Mutating a minibinder against an AraC-type domain

The surface this binder covers is a broad, largely hydrophobic face of beta strands, bordered by aromatic and charged residues in loops and short helices. It belongs to an alphaproteobacterial protein containing an AraC-type arabinose-binding/dimerisation domain. The binder has 63 residues and four strands.

Target sequence: MSNALRIVRGRFGRVALLDMDRPLVRHAHPHCHVLLKVEGADTQFSVRDRLVPLTDESAVLINAWEPHAYAHDQARPKTVILALYIEPQWLGHFRSNWVASHAPDFFDTNVGSITPDNMVQLVTRPAT

Starting binder: MKRILTIRNGKHTLRIIVYDVETPDGHRVIIIEMYSVSDGESEKSTIEIDVDDDREAERIAEE

The two are predicted to dock like this:
Amino acid sequence: MSNALRIVRGRFGRVALLDMDRPLVRHAHPHCHVLLKVEGADTQFSVRDRLVPLTDESAVLINAWEPHAYAHDQARPKTVILALYIEPQWLGHFRSNWVASHAPDFFDTNVGSITPDNMVQLVTRPAT
Amino acid sequence: MKRILTIRNGKHTLRIIVYDVETPDGHRVIIIEMYSVSDGESEKSTIEIDVDDDREAERIAEE
Repeated sequence: MSNALRIVRGRFGRVALLDMDRPLVRHAHPHCHVLLKVEGADTQFSVRDRLVPLTDESAVLINAWEPHAYAHDQARPKTVILALYIEPQWLGHFRSNWVASHAPDFFDTNVGSITPDNMVQLVTRPAT
Repeated sequence: MKRILTIRNGKHTLRIIVYDVETPDGHRVIIIEMYSVSDGESEKSTIEIDVDDDREAERIAEE
């Protein structure tokens, strides 16, 4: 179960803004998706029964058909999550013999490294 | 807030940039810019979410 605040469709899939205060049961689906924390407590997902952190510096990457569950510690405050659901056809248009719906390995890891805000600002500042 | 995520699979790069802005009306809008780059070809897709547009969020929260 998800408590979607907004769902917006785009050219290559959809994005859901989720207000998630409870764990979700294990499930799988044909879309791959990228999960990013917008605000709130650090949290985690279980992907193939392994815990993957969702923090300001860590995204969760889920391949098509990978079983996953939202593994929120209910003792922590709620977390606002941005979930990107990416269409297999969009992923496949750069690989002529690849069928994304049958190739559940686009991500080679379930963890994405996010550039912190302070590192972005330091690179763009002329002096401190 | 700004988040930059770069994902590689061979020569295919997916770059996702997420940030927020404030509209003149005082609404928070989240901007998602997705770049898909492979072998000198690139595509960009942008999605905007108005966090303060309460039409759908209020109904979902009530359930």

Nothing here is measured: the structures and the effects on binding are computed, and are presumably reasonable guesses. Every mutation is in the binder, and each mutant is built from and compared with the incumbent, the best design so far, beginning with the starting binder.

1. R55D and E63P change loop residues that have no lasting contact with the target. Which binds more tightly, mutant or incumbent? Prediction: the mutant, which becomes the incumbent. P63 lies against the target's L18, M20 and H33, and its backbone hydrogen bonds to H27, while D55 stays uninvolved. A compact, nonpolar ring plausibly anchors the tail better than glutamate, though the two mutations are not tested separately.

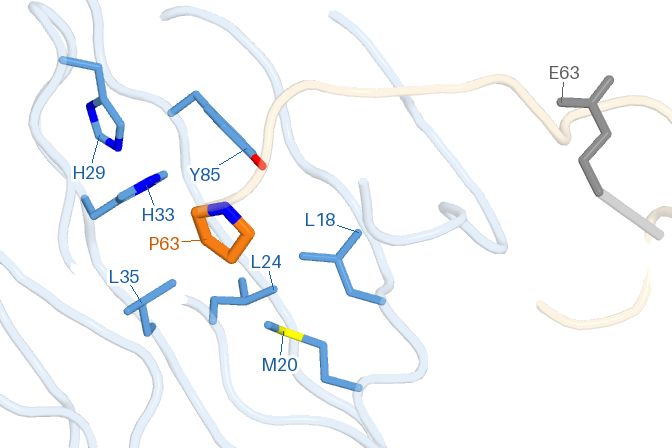
E63P near the target's L18, M20 and H33, with the old binder overlaid on the new pose, the old side chain gray, the new one orange and target residues blue. The close-ups each come from a single predicted structure, whose polar contacts are dashed; the text goes by what most predictions agree on, which may be fewer bonds.

2. Consider R8K, I49F and R59K. I49 rests on the target's R6, V8 and V15, while both arginines only graze the target. Will these mutations let the binder engage more strongly? Prediction: no, about as strongly, so the incumbent stays. F49 gives up the target's V15 and reaches L17 and L82, and the lysines do little. The ring seems to fit, but merely trades one hydrophobic contact for another.

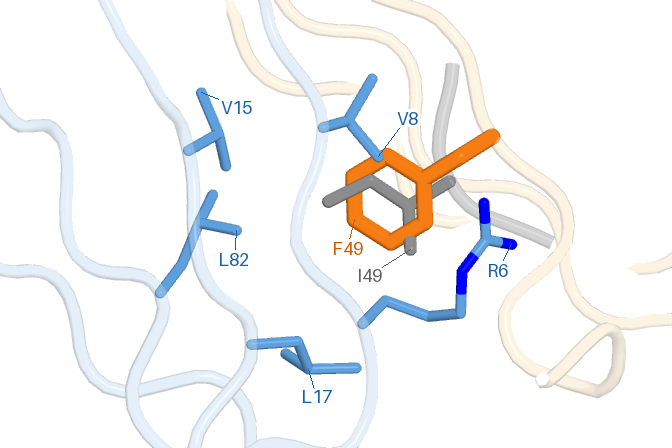
I49F beside the target's R6, V8, V15, L17 and L82.

3. E56 makes no regular contact, and R59 brushes the target's N3 and I7. If E56F and R59N were made, would binding suffer? Prediction: no, it would hold steady, and the incumbent remains. Neither new residue settles on the target. A large hydrophobic side chain presumably offers little when it finds no surface to cover.

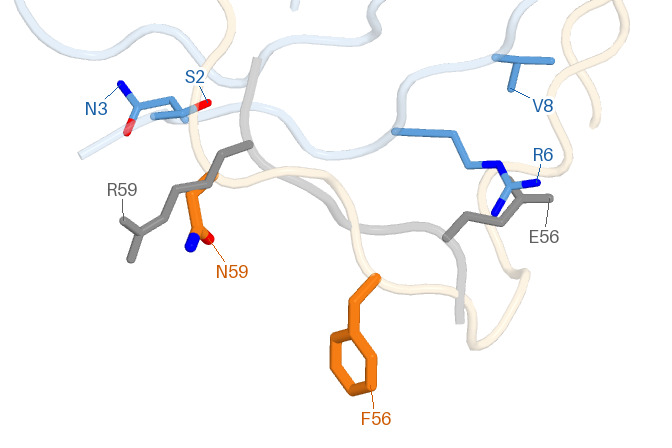
R59N and E56F with the target's S2, N3, R6 and V8.

4. Take R8D, G10A and E58D. R8 scarcely reaches the target, G10 has no stable contact, and E58 skims the target's A4, I7 and R9. Does mutant or incumbent hold more tightly? Prediction: the incumbent. D58 forms a salt bridge with the target's R9, but the binder's I60 and A61 lose their hold on the target's Y85. The new charge pair may not make up for a loosened tail, and the responsible mutation is unclear.

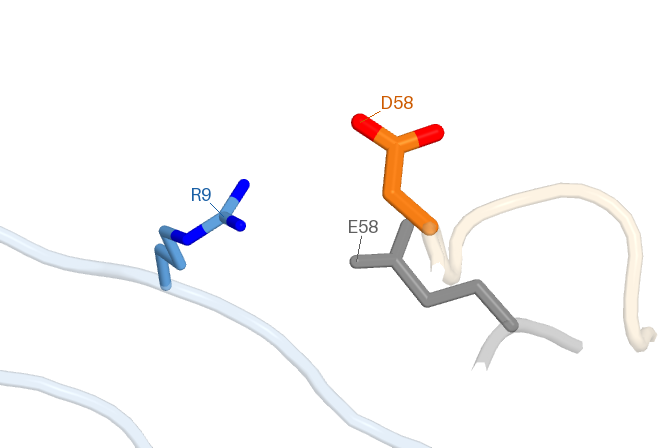
E58D and the target's R9, with the old binder overlaid on the new pose.

5. I4 hydrogen bonds backbone to backbone with the target's T115, and T13 has no steady partner. Will I4N and T13F strengthen the engagement? Prediction: no, it stays about the same, as does the choice of incumbent. N4 keeps the bond, and F13 finds nothing to rest on. A main-chain bond does not use the side chain, which likely explains the tolerance.

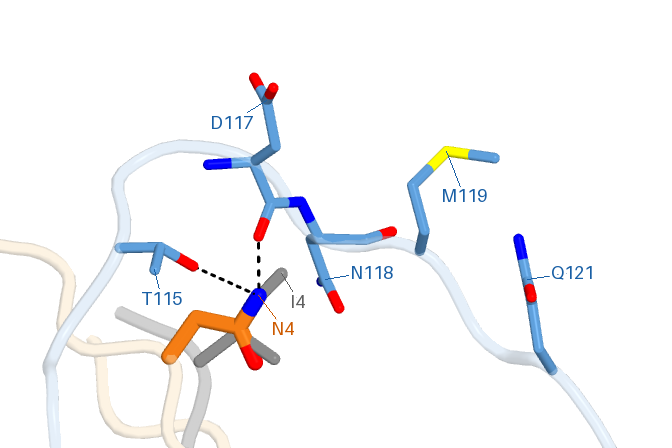
I4N near the target's T115, D117 and N118.

6. S38 touches the target's F94, E56 has no lasting contact, and E62 lies on the target's L24. Would S38R, E56P and E62I harm binding? Prediction: no, binding would actually improve, and this mutant takes over as incumbent. R38 lies along the target's F94 and R95 and hydrogen bonds to the F94 backbone, despite the like charge of R95. I62 rests on the target's H27, with backbone bonds to H29 and Y85; P56 stays clear. A better-seated tail and the reach of arginine could both contribute.

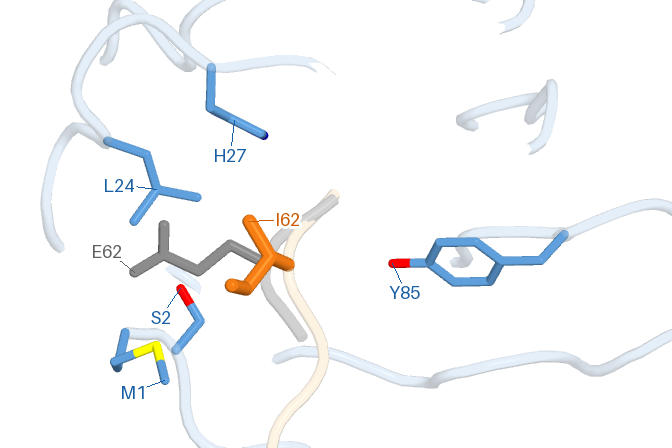
E62I among the target's L24, H27 and Y85.

7. Now consider L5F, I16A and D55A. L5 sits on the target's A59 and G112, I16 covers V34 and L84, and D55 grazes R6. Which is the tighter binder, mutant or incumbent? Prediction: the incumbent, by a wide margin. A16 no longer holds the target, and F5 swings over to the target's V34, L36 and L84. The binder's I7 and N9 also lose contacts, while A55 changes little. Adding bulk at one core position and removing it at another probably unsettles the first strand.

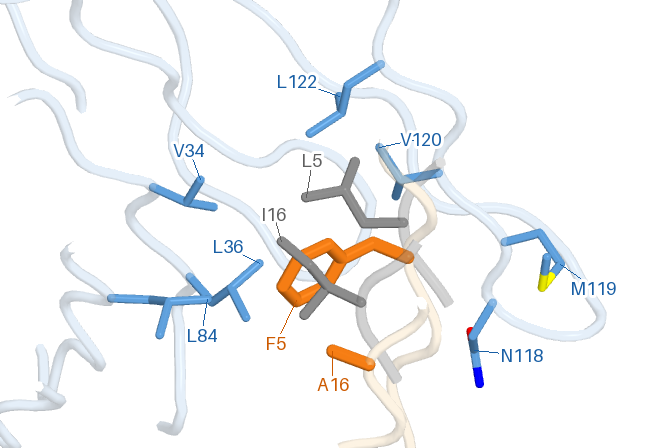
L5F and I16A near the target's V34, L36 and L84.

8. H12 nestles against the target's L91 and F106, Y35 just reaches W90, and the D53 backbone bonds to R6. Will H12D, Y35I and D53S give a stronger grip? Prediction: no, a weaker one, so they are dropped. Positions 35 and 53 behave as before, but D12 loses both partners. A short, charged side chain is a poor substitute for a ring on hydrophobic surface, making H12D the likeliest cause.

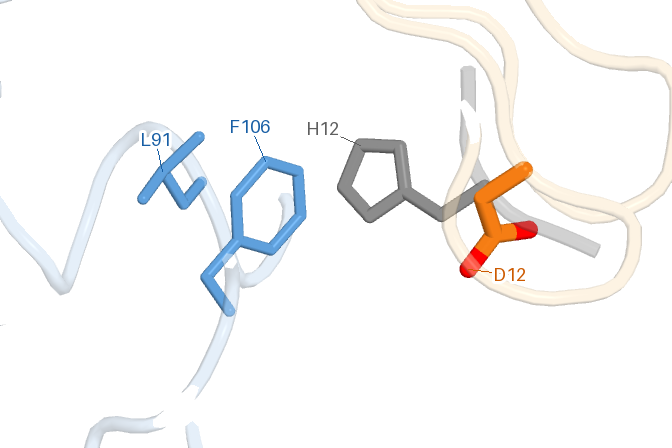
H12D beside the target's L91 and F106.

9. E43 lies on the target's W90, H93 and F94 and hydrogen bonds to H93. I49 covers the target's R6, V8, V15 and L17, and R59 pairs its backbone with A4. With E43I, I49V and R59E, would binding suffer? Prediction: no, it would improve, giving a new incumbent. I43 keeps the aromatic neighbours without the hydrogen bond, V49 lets go of L17, and E59 touches the target's I7 and forms a salt bridge with R9. Isoleucine plausibly suits those rings better than a carboxylate, but all three changes arrive together.

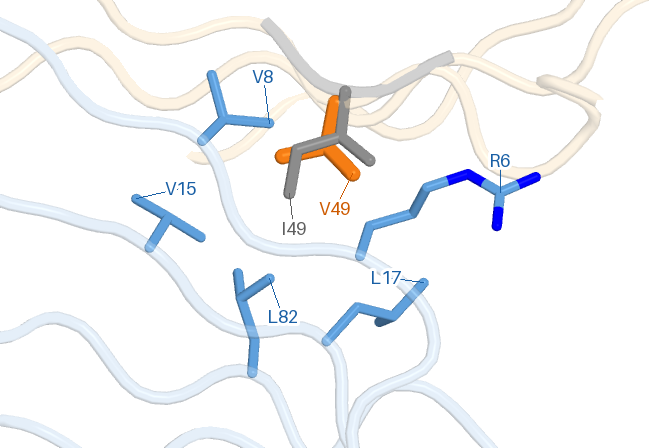
I49V with the target's R6, V8, V15 and L17.

10. Take K2R, R3K and Y19R. K2 has a salt bridge and a backbone bond with the target's D117. R3 pairs with the target's D56, bonds to the K37 backbone and touches I114, while Y19 has no steady contact. Is mutant or incumbent tighter? Prediction: neither; they look equivalent, and the incumbent stands. Both salt bridges survive, though the backbone bond to D117 goes, and R19 remains idle. Lysine and arginine appear interchangeable here.

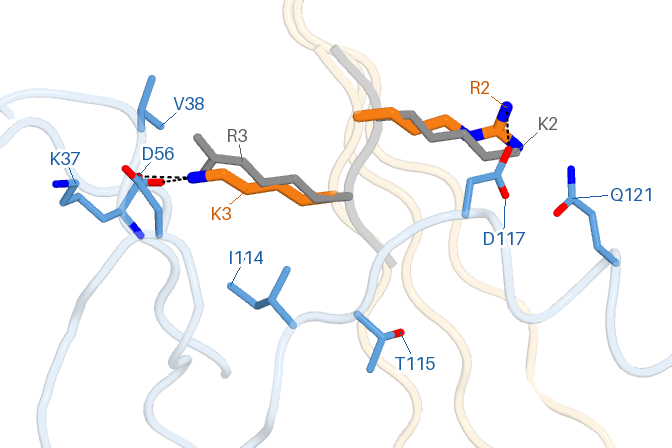
R3K and K2R near the target's K37, D56, I114 and D117.

11. K2 pairs with the target's D117, R28 forms a salt bridge with E39, and I32 contacts F12, V15, L82 and L84. Will K2R, R28Q and I32A make the binder engage more strongly? Prediction: no, about as strongly, so none is kept. R2 retains its backbone bond, both salt bridges disappear, and A32 hardly reaches the target. The charge pairs seem dispensable, but the contacts do not explain why losing so much packing costs so little.

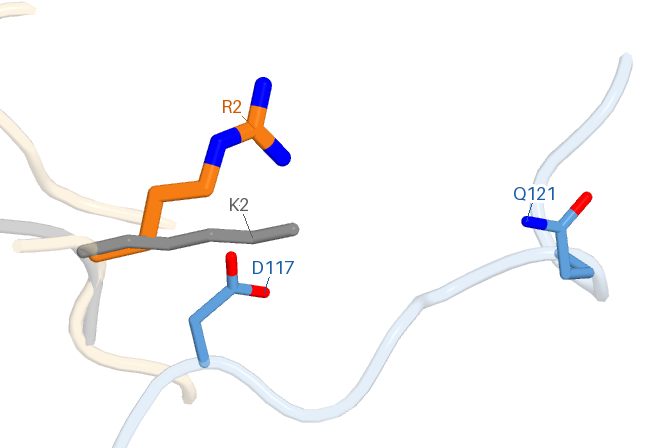
K2R beside the target's D117 and Q121.

12. K2 holds the target's D117, L5 rests on A59 and G112, and D52 skims R6. If K2A, L5F and D52W were made, would binding suffer? Prediction: yes, severely, and the incumbent stays. The pose shifts, with F5 on the target's L36 and I114, A2 bonding to the V120 backbone, and W52 barely engaged. The binder's T6 replaces I4 as the partner of the target's T115, so the strand has slipped register. L5F is shared with mutant 7, suggesting that the ring is too bulky, although it is never tested alone.

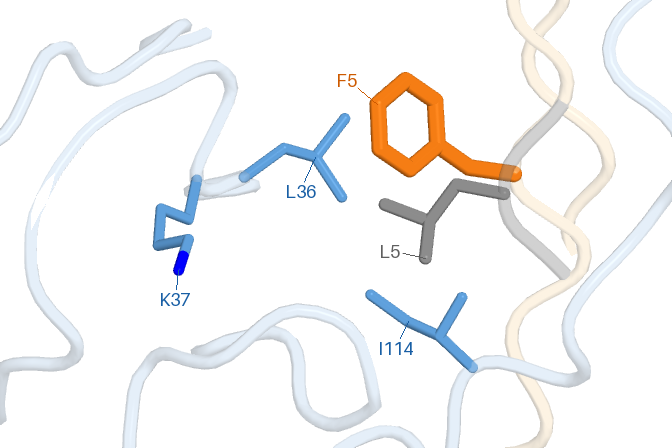
L5F near the target's L36, K37 and I114, with the old binder overlaid on the new pose.

13. I43 sits on the target's W90, H93 and F94, and I47 spreads across a patch including V8, F12 and V15. Compare the I43L, I47S mutant with the incumbent: which binds more tightly? Prediction: neither, so the incumbent is retained. L43 keeps the same partners, as befits a similar side chain. S47 only grazes its patch, which suggests that extensive contact need not be essential contact.

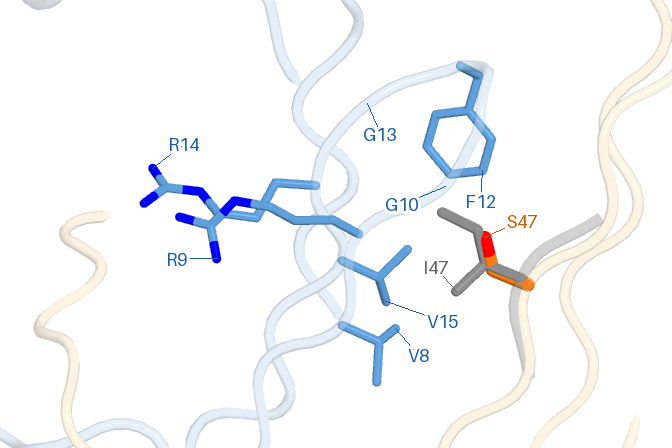
I47S by the target's V8, G10, F12 and V15.

14. R38 lies on the target's F94, close to the like charge of R95, and I47 occupies the patch around V8 and F12. Will R38I and I47M tighten the interaction? Prediction: no, it is about as strong, and the incumbent remains. M47 covers much the same ground, while I38 moves to the target's G92, H93 and W98. The binder's N9 and H12 lose their hydrogen bonds to the target's R95 as other bonds form nearby, so this edge seems to accept several arrangements.

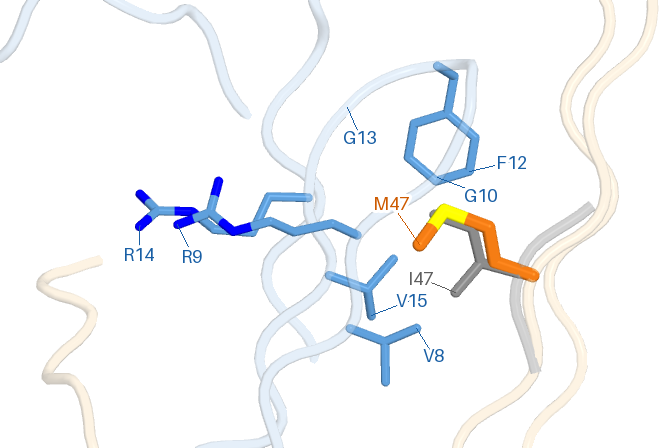
I47M against the target's V8, R9, F12 and V15.

15. R8 brushes the target's D108, and I43 leans on W90, H93 and F94. Would R8H and I43S hurt binding? Prediction: yes, binding would suffer, and the mutant is set aside. H8 has no steady partner, and S43 hydrogen bonds to the target's H93 but no longer packs against the rings. With leucine tolerated, this points to a need for nonpolar bulk at 43, though R8H may share the cost.

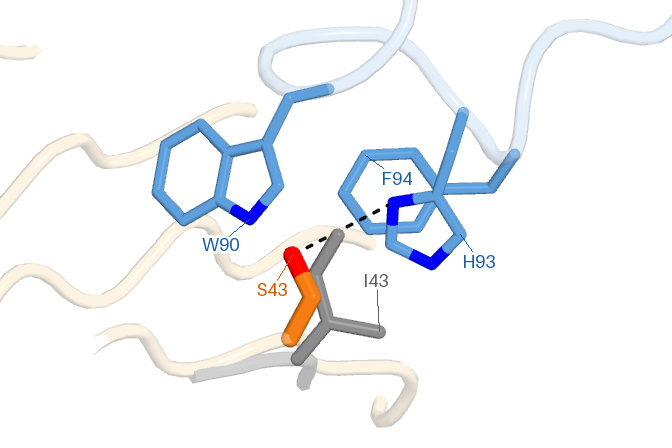
I43S with the target's W90, H93 and F94.

16. Consider L14Q and A57L. L14 fits against the target's W90, L91 and F106, and A57 touches A4 and I7. Which holds the target more tightly, mutant or incumbent? Prediction: the incumbent, by far. Q14 leaves its site for the target's F94, and the binder's H12 loses the target's F106. L57 shifts to the target's A4 and L5. A polar amide in a hydrophobic pocket is the probable problem, though the larger residue at 57 cannot be excluded.

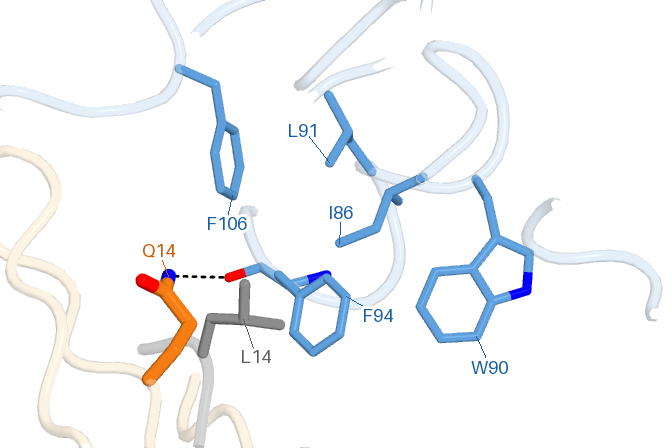
L14Q among the target's W90, L91, F94 and F106.

17. D55 grazes the target's R6, while E59 touches I7 and forms a salt bridge with R9. Will D55Q and E59R let the binder engage more strongly? Prediction: no, about as strongly, and the incumbent holds. Q55 remains peripheral, and R59 keeps I7 but loses the salt bridge. That charge pair is therefore unlikely to explain the gain in mutant 9.

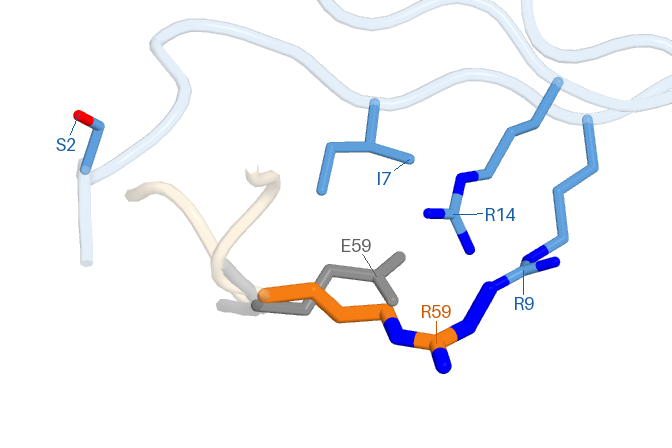
E59R near the target's I7, R9 and R14.

The best design overall is mutant 9, predicted to bind far better than the starting binder, with a confidently modelled interface. It carries R55D and E63P from mutant 1, S38R, E56P and E62I from mutant 6, and its own E43I, I49V and R59E.

Final binder: MKRILTIRNGKHTLRIIVYDVETPDGHRVIIIEMYSVRDGESIKSTIEVDVDDDDPAEEIAIP

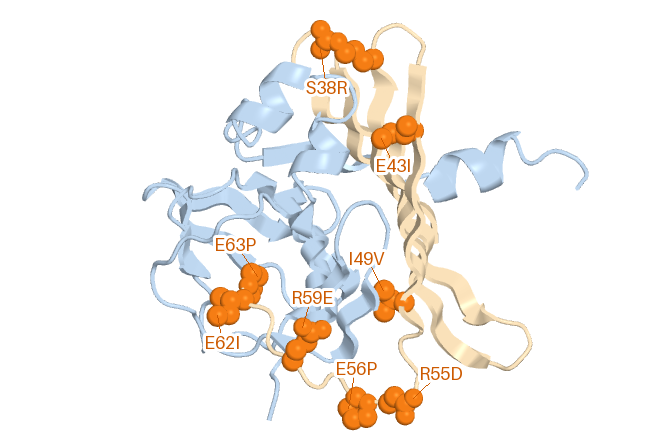
The final complex, with the target pale blue, the binder pale orange and side chains that differ from the start as orange spheres.

What does this target want? Because mutations come in groups, each assignment is an inference, but the predictions favor well-fitted aliphatic side chains at the core. These are binder L5 on the target's A59 and G112, binder I16 on V34 and L84, and binder L14 against W90, L91 and F106, with the H12 ring alongside. They also favor isoleucine or leucine at 43, over the target's W90, H93 and F94, and a tail of I62 and P63 seated near the target's M20, H27 and Y85.

Binder positions 4, 32, 38, 47 and 49 look more forgiving, and the salt bridges from 2, 28 and 59 appear optional. The predictions argue against an aromatic ring at 5, alanine at 16, aspartate at 12, glutamine at 14 and serine at 43. Above all, they favor keeping the first strand in register with the target's T115 and the hydrophobic sites snugly covered.